The target was a DUF2487 family protein from Bacillaceae.

Target sequence: MRWTPKDIDTFEEAREYIDTVLIPLVPVSFEKEMKQSASMYDFINMLTAAIENQFKGRIMLLPSLAYLTSLSIDKRMDQVKAWTAEVGSFKNICFITSDNEWKAREQELEGTLIWIPSIPLEHLEENQIRAMINDQARQVFDLFTRKWNES

Starting minibinder: SNKKILRKVVKQLRKLLQKGGSANVDLSQIQKVDDDSEIVRELKSLKSGKYTYDQIQELFNRVFVLAFR

Co-folded model of the target and the binder:
């Protein structure tokens, strides 16, 4: 499921199957790390699209939560906690990011953090990008299947 | 209707995924779908029998898309 009007109509009919929300966390920087933050955004968007394609009947992929790296980590955490409160009815709340700052504060998140190292895509051919994204999506697929089979 | 048949298959596959592991999958109901699309023909070529968890998850994804399109 994606955040579109058509998929929301489907969600209303298929609510019993959609038990996991996936929230991408992406940094936005306007100074010396601008290109790096854009690269992380590009990678996470392609990866989460590939993941959602495998789990259309189990995962709701939300719009990326974009945050300014100029703001304090506490203000960024307040945004994440507000989103977590809104989706609290989902059985599983998962965050996905390439930003290391979230790993240091993983214990404060009310959900599962999936951290994947970013891979710069701008110098790769389309076939190389597709193969690498599919490999990373397979690793996330394995994490989800283990999580859903717990208990 | 086609949607009713496909949604019954979705329910079976979801129950099997909740149990975890490999399971026997009954795909006989798919033969009743009145649709000549390539996607449905590919589904009709699948045999009932034992499937791994990963295969059941992939099949759930394919049937779900058809059942709720």

All structures and binding changes described here were computed by a predictive model, not measured.

The first mutant carried p.Arg14Tyr, in helix 1 of the binder. The arginine had formed a salt bridge with target Asp19 and leaned on Tyr17, hydrogen-bonding to its backbone, but lay close to the like-charged Arg58. Following this change, the complex showed improved predicted binding, and the mutant became the reference, the design on which further changes were built. The tyrosine lay against target Glu16, Tyr17 and Arg58, and hydrogen-bonded to Asp19 and the Glu16 backbone. A neutral ring probably removed the repulsion while still offering Asp19 a polar partner.

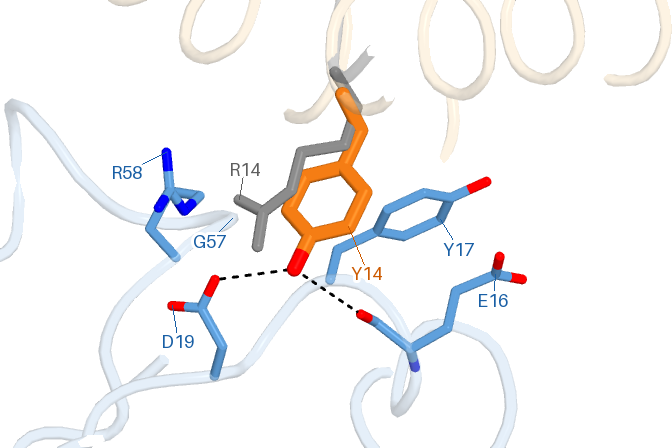
The p.Arg14Tyr site with target Glu16, Tyr17, Asp19 and Arg58, showing the old side chain in gray, the new one in orange and target residues in blue. Only one of the repeated predictions is pictured each time, with dashes for its possible hydrogen bonds; some don't hold up in repeat predictions, and the text doesn't count them.

The change p.Phe60Leu replaced a ring in binder helix 4 that rested on target Tyr17, Gly57 and Arg58. This mutant was expected to bind more weakly than the reference and was dropped. Leucine still reached Gly57 and Arg58 but not Tyr17, suggesting that the larger ring was needed to span the site.

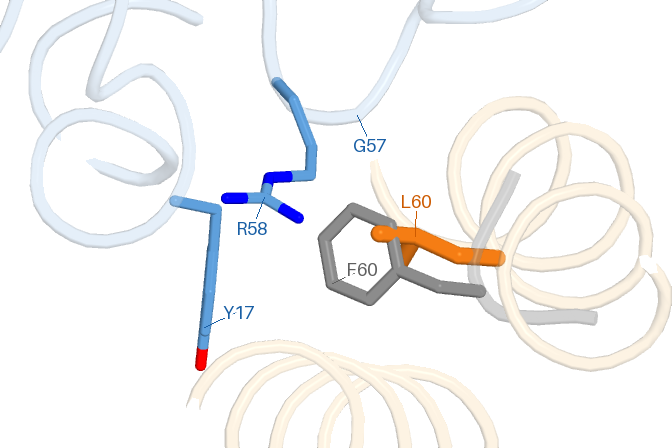
The p.Phe60Leu site with target Tyr17, Gly57 and Arg58.

One helical turn along, p.Phe64Leu altered a side chain nestled among target Met1, Ala14, Lys56 and Gly57. When introduced into the binder, it severely impaired predicted binding. The model found no reliable placement for the binder, so new contacts could not be read. Alanine and glycine leave room for a broad ring, which leucine may have failed to fill.

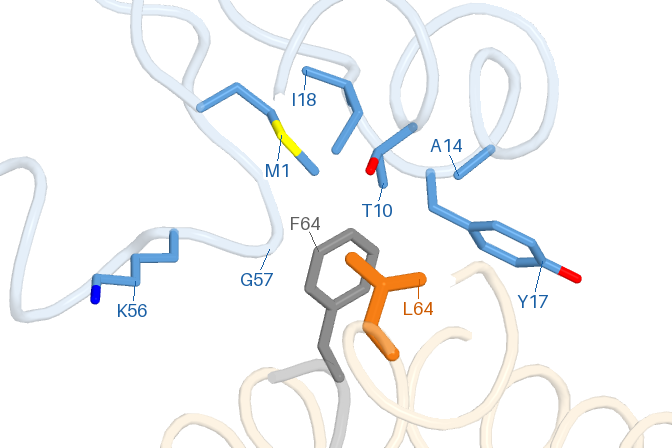
The p.Phe64Leu site with target Met1, Ala14, Lys56, Gly57 and their neighbours.

Back in helix 1, p.Lys11Arg exchanged a residue that only grazed target Glu16 and Tyr17. After the swap, modelled binding declined, and the lysine stayed. Arginine kept the charge and still brushed Tyr17, so the contacts offered no clear explanation.

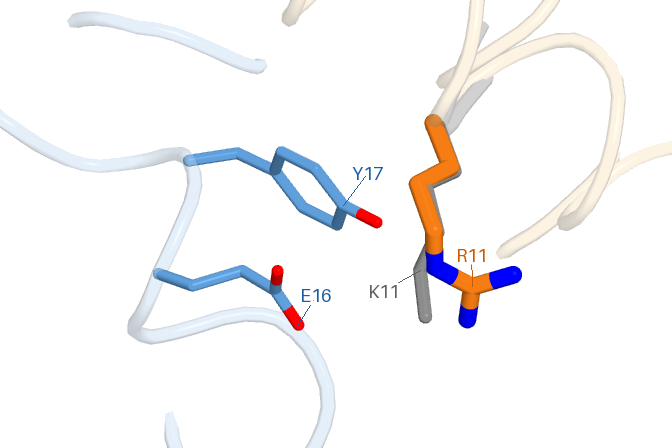
The p.Lys11Arg site with target Glu16 and Tyr17.

The mutant p.Gln57Leu concerned a helix 4 glutamine that lay against target Phe55 and Trp148 and hydrogen-bonded to Arg58. It was predicted to bind on par with the reference and was not adopted. Leucine gave up the hydrogen bond but kept both aromatic neighbours, and its hydrophobic contact may have made up the difference.

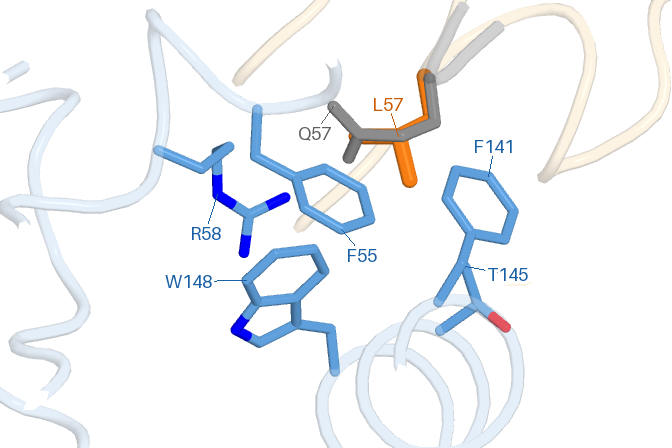
The p.Gln57Leu site with target Phe55, Arg58 and Trp148.

With p.Arg7Ser, helix 1 lost an arginine that formed a salt bridge with target Glu13. In this binder, the change had essentially no effect on computed binding, and the reference stood. Serine only skimmed target Tyr17, but binder Lys3 took over the pairing with Glu13, which probably compensated.

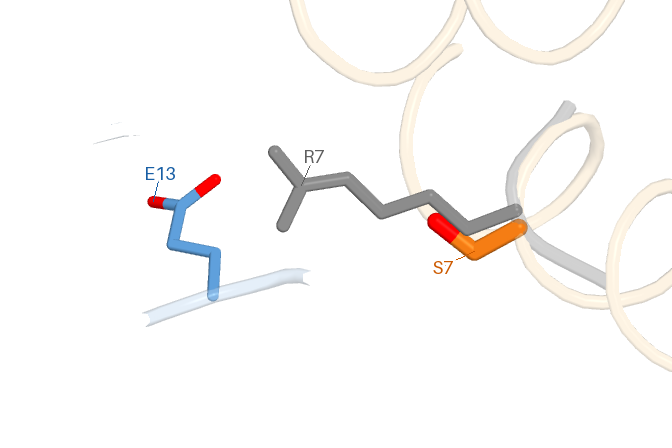
The p.Arg7Ser site with target Glu13.

In helix 4, p.Asn61Thr replaced a residue that touched target Gln54 and hydrogen-bonded to the backbone of Asn53, Gln54 and Lys56. Following this change, predicted binding improved, and Thr61 joined Tyr14 in the reference. Threonine kept the bond to Gln54 and settled against Lys56. Elsewhere, binder Gln57 reached target Phe141 and Thr145, and binder Glu58 paired with target Arg138. A compact side chain with both a hydroxyl and a methyl group may have seated the helix better, despite giving up hydrogen bonds.

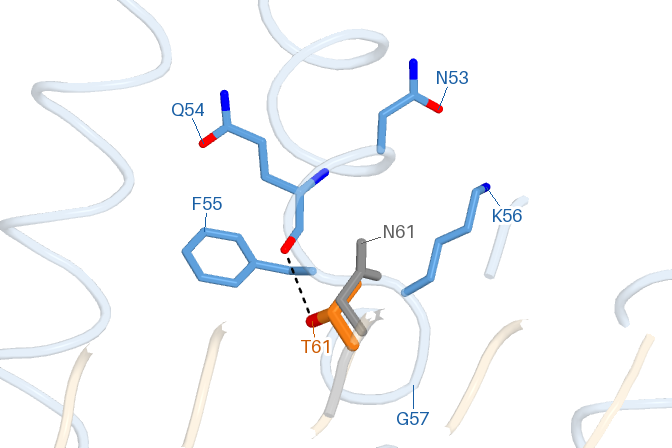
The p.Asn61Thr site with target Asn53, Gln54 and Lys56.

The change p.Lys50Ile fell in a binder strand, at a residue with no lasting contact with the target. The mutant was expected to bind less well than the reference and was set aside. Isoleucine made no stable contact either, leaving the loss unexplained by the interface.

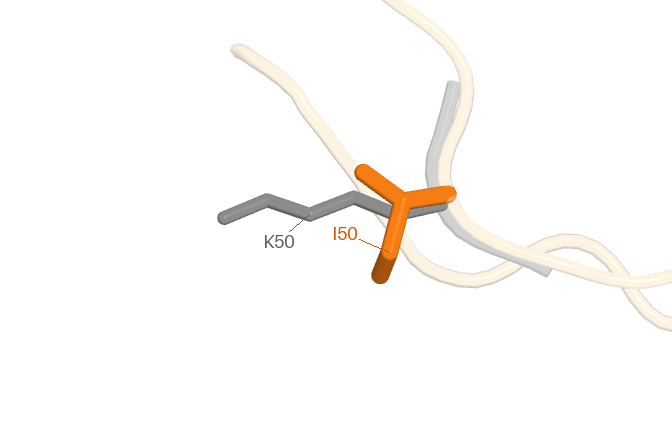
The p.Lys50Ile site, with no target residue near enough to be drawn.

Next, p.Tyr14Met replaced the binder ring that lay on target Tyr17 and Arg58 and hydrogen-bonded to Asp19 and the Glu16 backbone. Once introduced, it greatly impaired modelled binding, and no dependable complex emerged. Both arginine and tyrosine had offered Asp19 a hydrogen-bond donor on a flat group. Methionine has neither feature, a plausible reason for the loss.

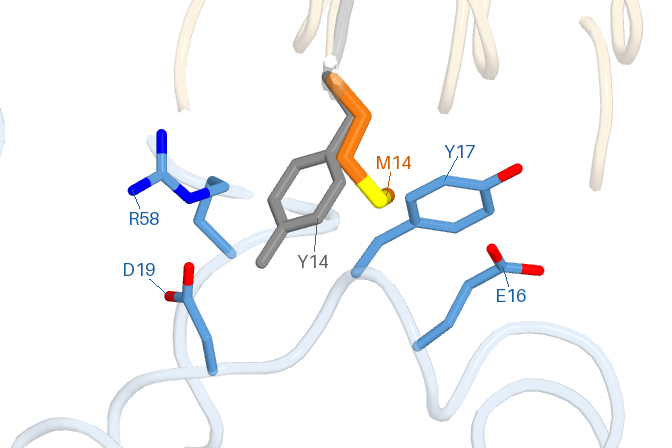
The p.Tyr14Met mutant laid onto the earlier design's pose, with target Glu16, Tyr17, Asp19 and Arg58.

The mutant p.Tyr53Phe removed the hydroxyl from a helix 4 ring resting on target Thr145, Trp148 and Asn149. Afterwards, the complex showed about the same predicted binding, and tyrosine was retained. Phenylalanine touched the same residues, so the ring apparently mattered more than its hydroxyl. The salt bridge between binder Glu58 and target Arg138 also disappeared, at no evident cost.

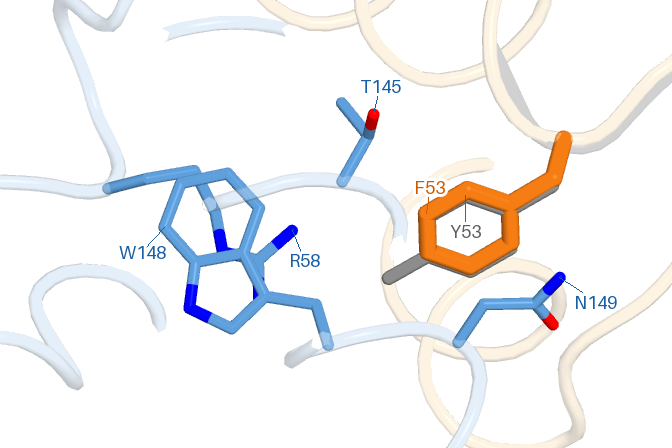
The p.Tyr53Phe site with target Thr145, Trp148 and Asn149.

The change p.Gln57Ile revisited the binder glutamine, which by then touched target Phe55, Phe141, Thr145 and Trp148 and still hydrogen-bonded to Arg58. This mutant was computed to bind more weakly than the reference and was discarded. Isoleucine kept only Phe55 and Thr145. Leucine had lacked the hydrogen bond without penalty, albeit in an earlier reference, so the likelier problem was isoleucine's branching near the backbone and its failure to reach Trp148.

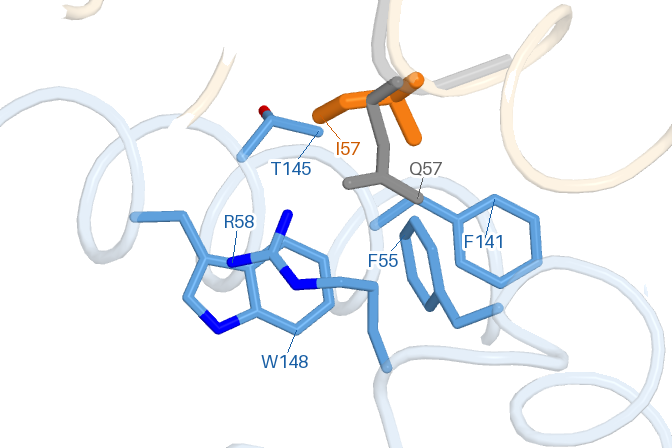
The p.Gln57Ile site with target Phe55, Arg58, Phe141, Thr145 and Trp148.

Near the binder's C-terminus, p.Phe68Met replaced a ring lying along a target helix, over Thr10, Glu13, Ala14 and Tyr17. Placed in the binder, this change sharply impaired predicted binding. Methionine held on to Thr10 and Glu13 but lost Ala14 and Tyr17, and more distant contacts went too, including that of binder Tyr53 with target Trp148. The flat ring had probably helped to position the whole binder.

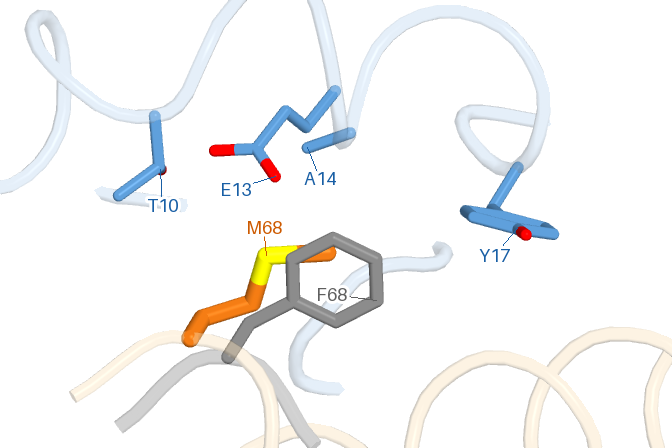
The p.Phe68Met site with target Thr10, Glu13, Ala14 and Tyr17.

The mutant p.Val10Ala shortened a helix 1 side chain that pressed against target Tyr17. Following the change, computed binding was far weaker. Alanine made no lasting contact with the target, while binder Tyr14 slipped off Arg58 and binder Tyr53 off Trp148. Small as it is, the valine seemed to brace the surrounding interface.

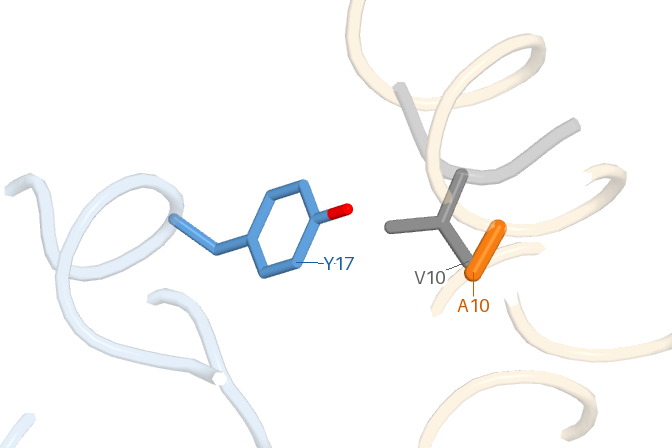
The p.Val10Ala site with target Tyr17.

The change p.Phe64Met tested a flexible chain in place of the binder ring among target Met1, Ala14, Lys56 and Gly57. The mutant was expected to bind much more weakly than the reference. Methionine touched Tyr17 and Gly57 but left the ring's other partners. Taken with the leucine result, this suggested that the site needed the ring's size and shape as well as hydrophobicity.

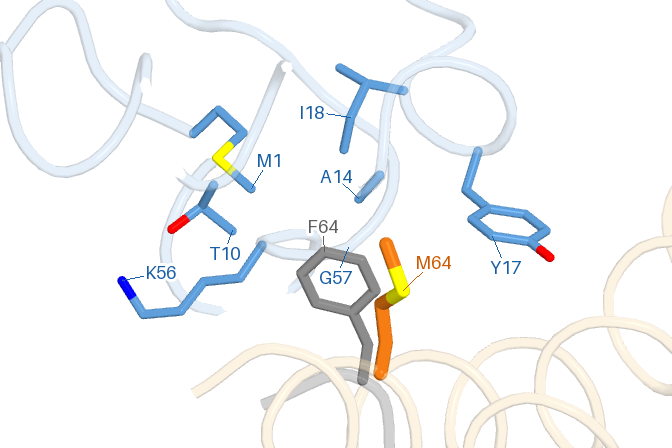
The p.Phe64Met site with target Met1, Ala14, Tyr17, Lys56 and Gly57.

With p.Phe68Leu, a branched aliphatic residue replaced the binder ring covering target Thr10, Glu13, Ala14 and Tyr17. When introduced, it impaired modelled binding, and phenylalanine remained. The binder adopted a different pose, with the leucine against target Gln128 and Ala131. The loss was smaller than with methionine, but it described another arrangement and was no evidence that leucine suited the original site.

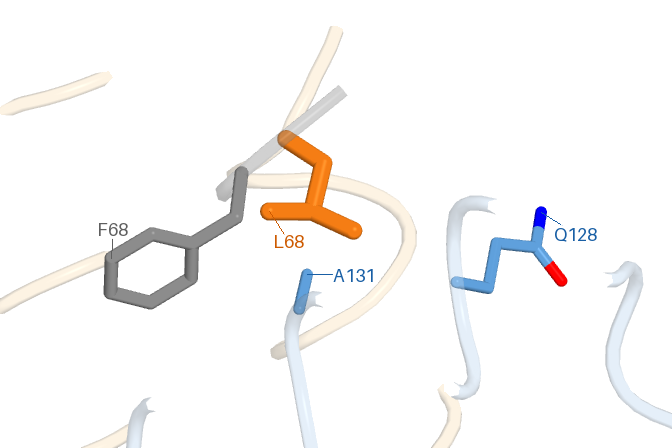
The p.Phe68Leu site with target Gln128 and Ala131, the old binder laid onto the new pose.

The mutant p.Phe60Ile altered the binder ring spanning target Tyr17, Gly57 and Arg58. After this change, predicted binding fell steeply, and the binder could not be placed with confidence. Isoleucine is shorter and bulkier near the backbone, and presumably could not lie across this surface.

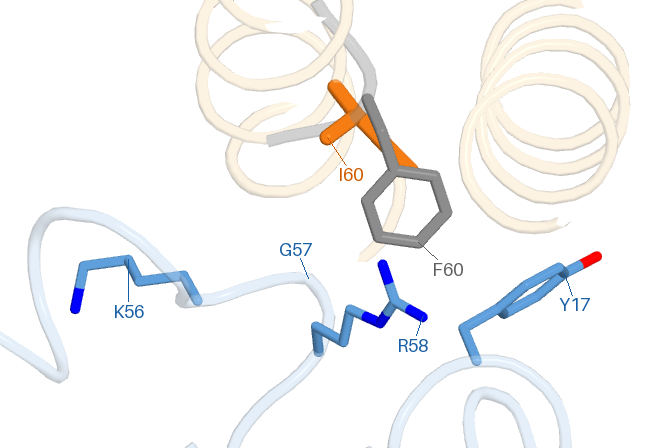
The p.Phe60Ile site with target Tyr17, Lys56, Gly57 and Arg58.

The change p.Phe60Leu was then repeated with Thr61 present, again removing the ring from target Tyr17, Gly57 and Arg58. This mutant was predicted to bind far more weakly than the reference. As before, leucine missed Tyr17, and this time binder Tyr14 also lost its bond to the target's Glu16 backbone. Seeing a loss in both backgrounds strengthened the inference that this position needed a ring.

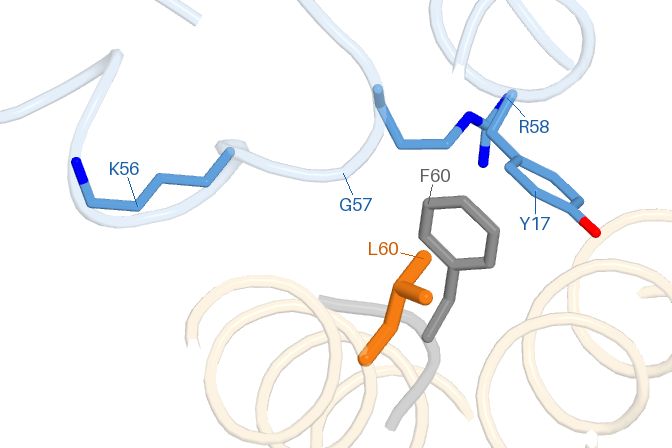
The repeated p.Phe60Leu change with target Tyr17, Lys56, Gly57 and Arg58.

In helix 4, p.Glu58Gly removed a side chain that formed a salt bridge with target Arg138 and touched Phe141. In this binder, the change improved predicted binding, and the mutant became the reference. Glycine made no lasting contact, and binder Gln57 drew away from target Phe141 and Thr145. The contacts did not explain the gain, particularly as glycine tends to destabilize helices, but the salt bridge was apparently dispensable.

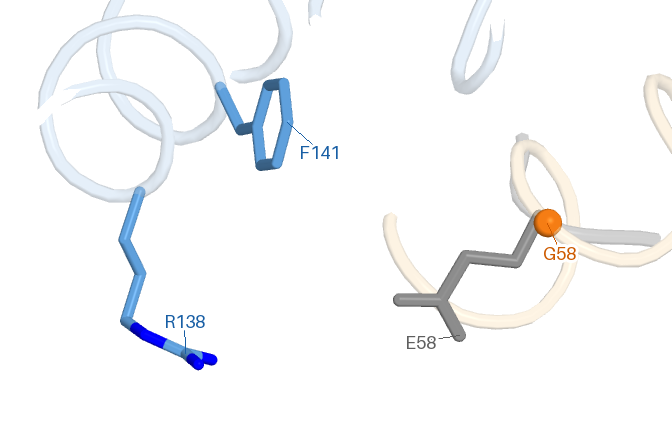
The p.Glu58Gly site with target Arg138 and Phe141.

The best design overall was p.Arg14Tyr/p.Glu58Gly/p.Asn61Thr, which had a confidently modelled interface and was predicted to bind far better than the starting minibinder.

Final sequence: SNKKILRKVVKQLYKLLQKGGSANVDLSQIQKVDDDSEIVRELKSLKSGKYTYDQIQGLFTRVFVLAFR

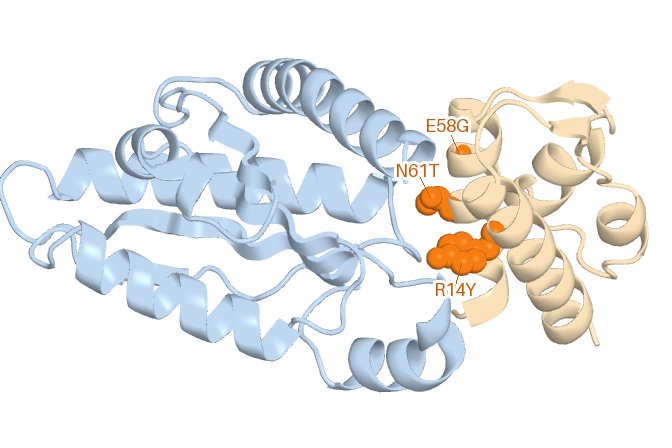
The final complex, with the target in pale blue, the binder in pale orange and the changed positions as orange spheres.

For this target, the predictions favored a binder that covered Tyr17, its helix and the nearby Lys56–Arg58 loop with aromatic and hydrophobic side chains. Binder Phe60, Phe64 and Phe68 carried that interface with Val10, and every smaller or more flexible replacement tried there weakened predicted binding. Binder position 14 did best with tyrosine, a neutral ring able to hydrogen-bond to target Asp19, and position 61 preferred threonine to asparagine beside the target's Gln54 backbone.

The edges were more forgiving. Binder position 53 accepted tyrosine or phenylalanine against target Trp148, position 57 tolerated glutamine or leucine, and the salt bridges from positions 7 and 58 were not required, with glycine preferred to glutamate at 58. The predictions argued against methionine at binder position 14, isoleucine at 50 or 57, arginine at 11 and, above all, giving up the rings and the valine gathered around target Tyr17.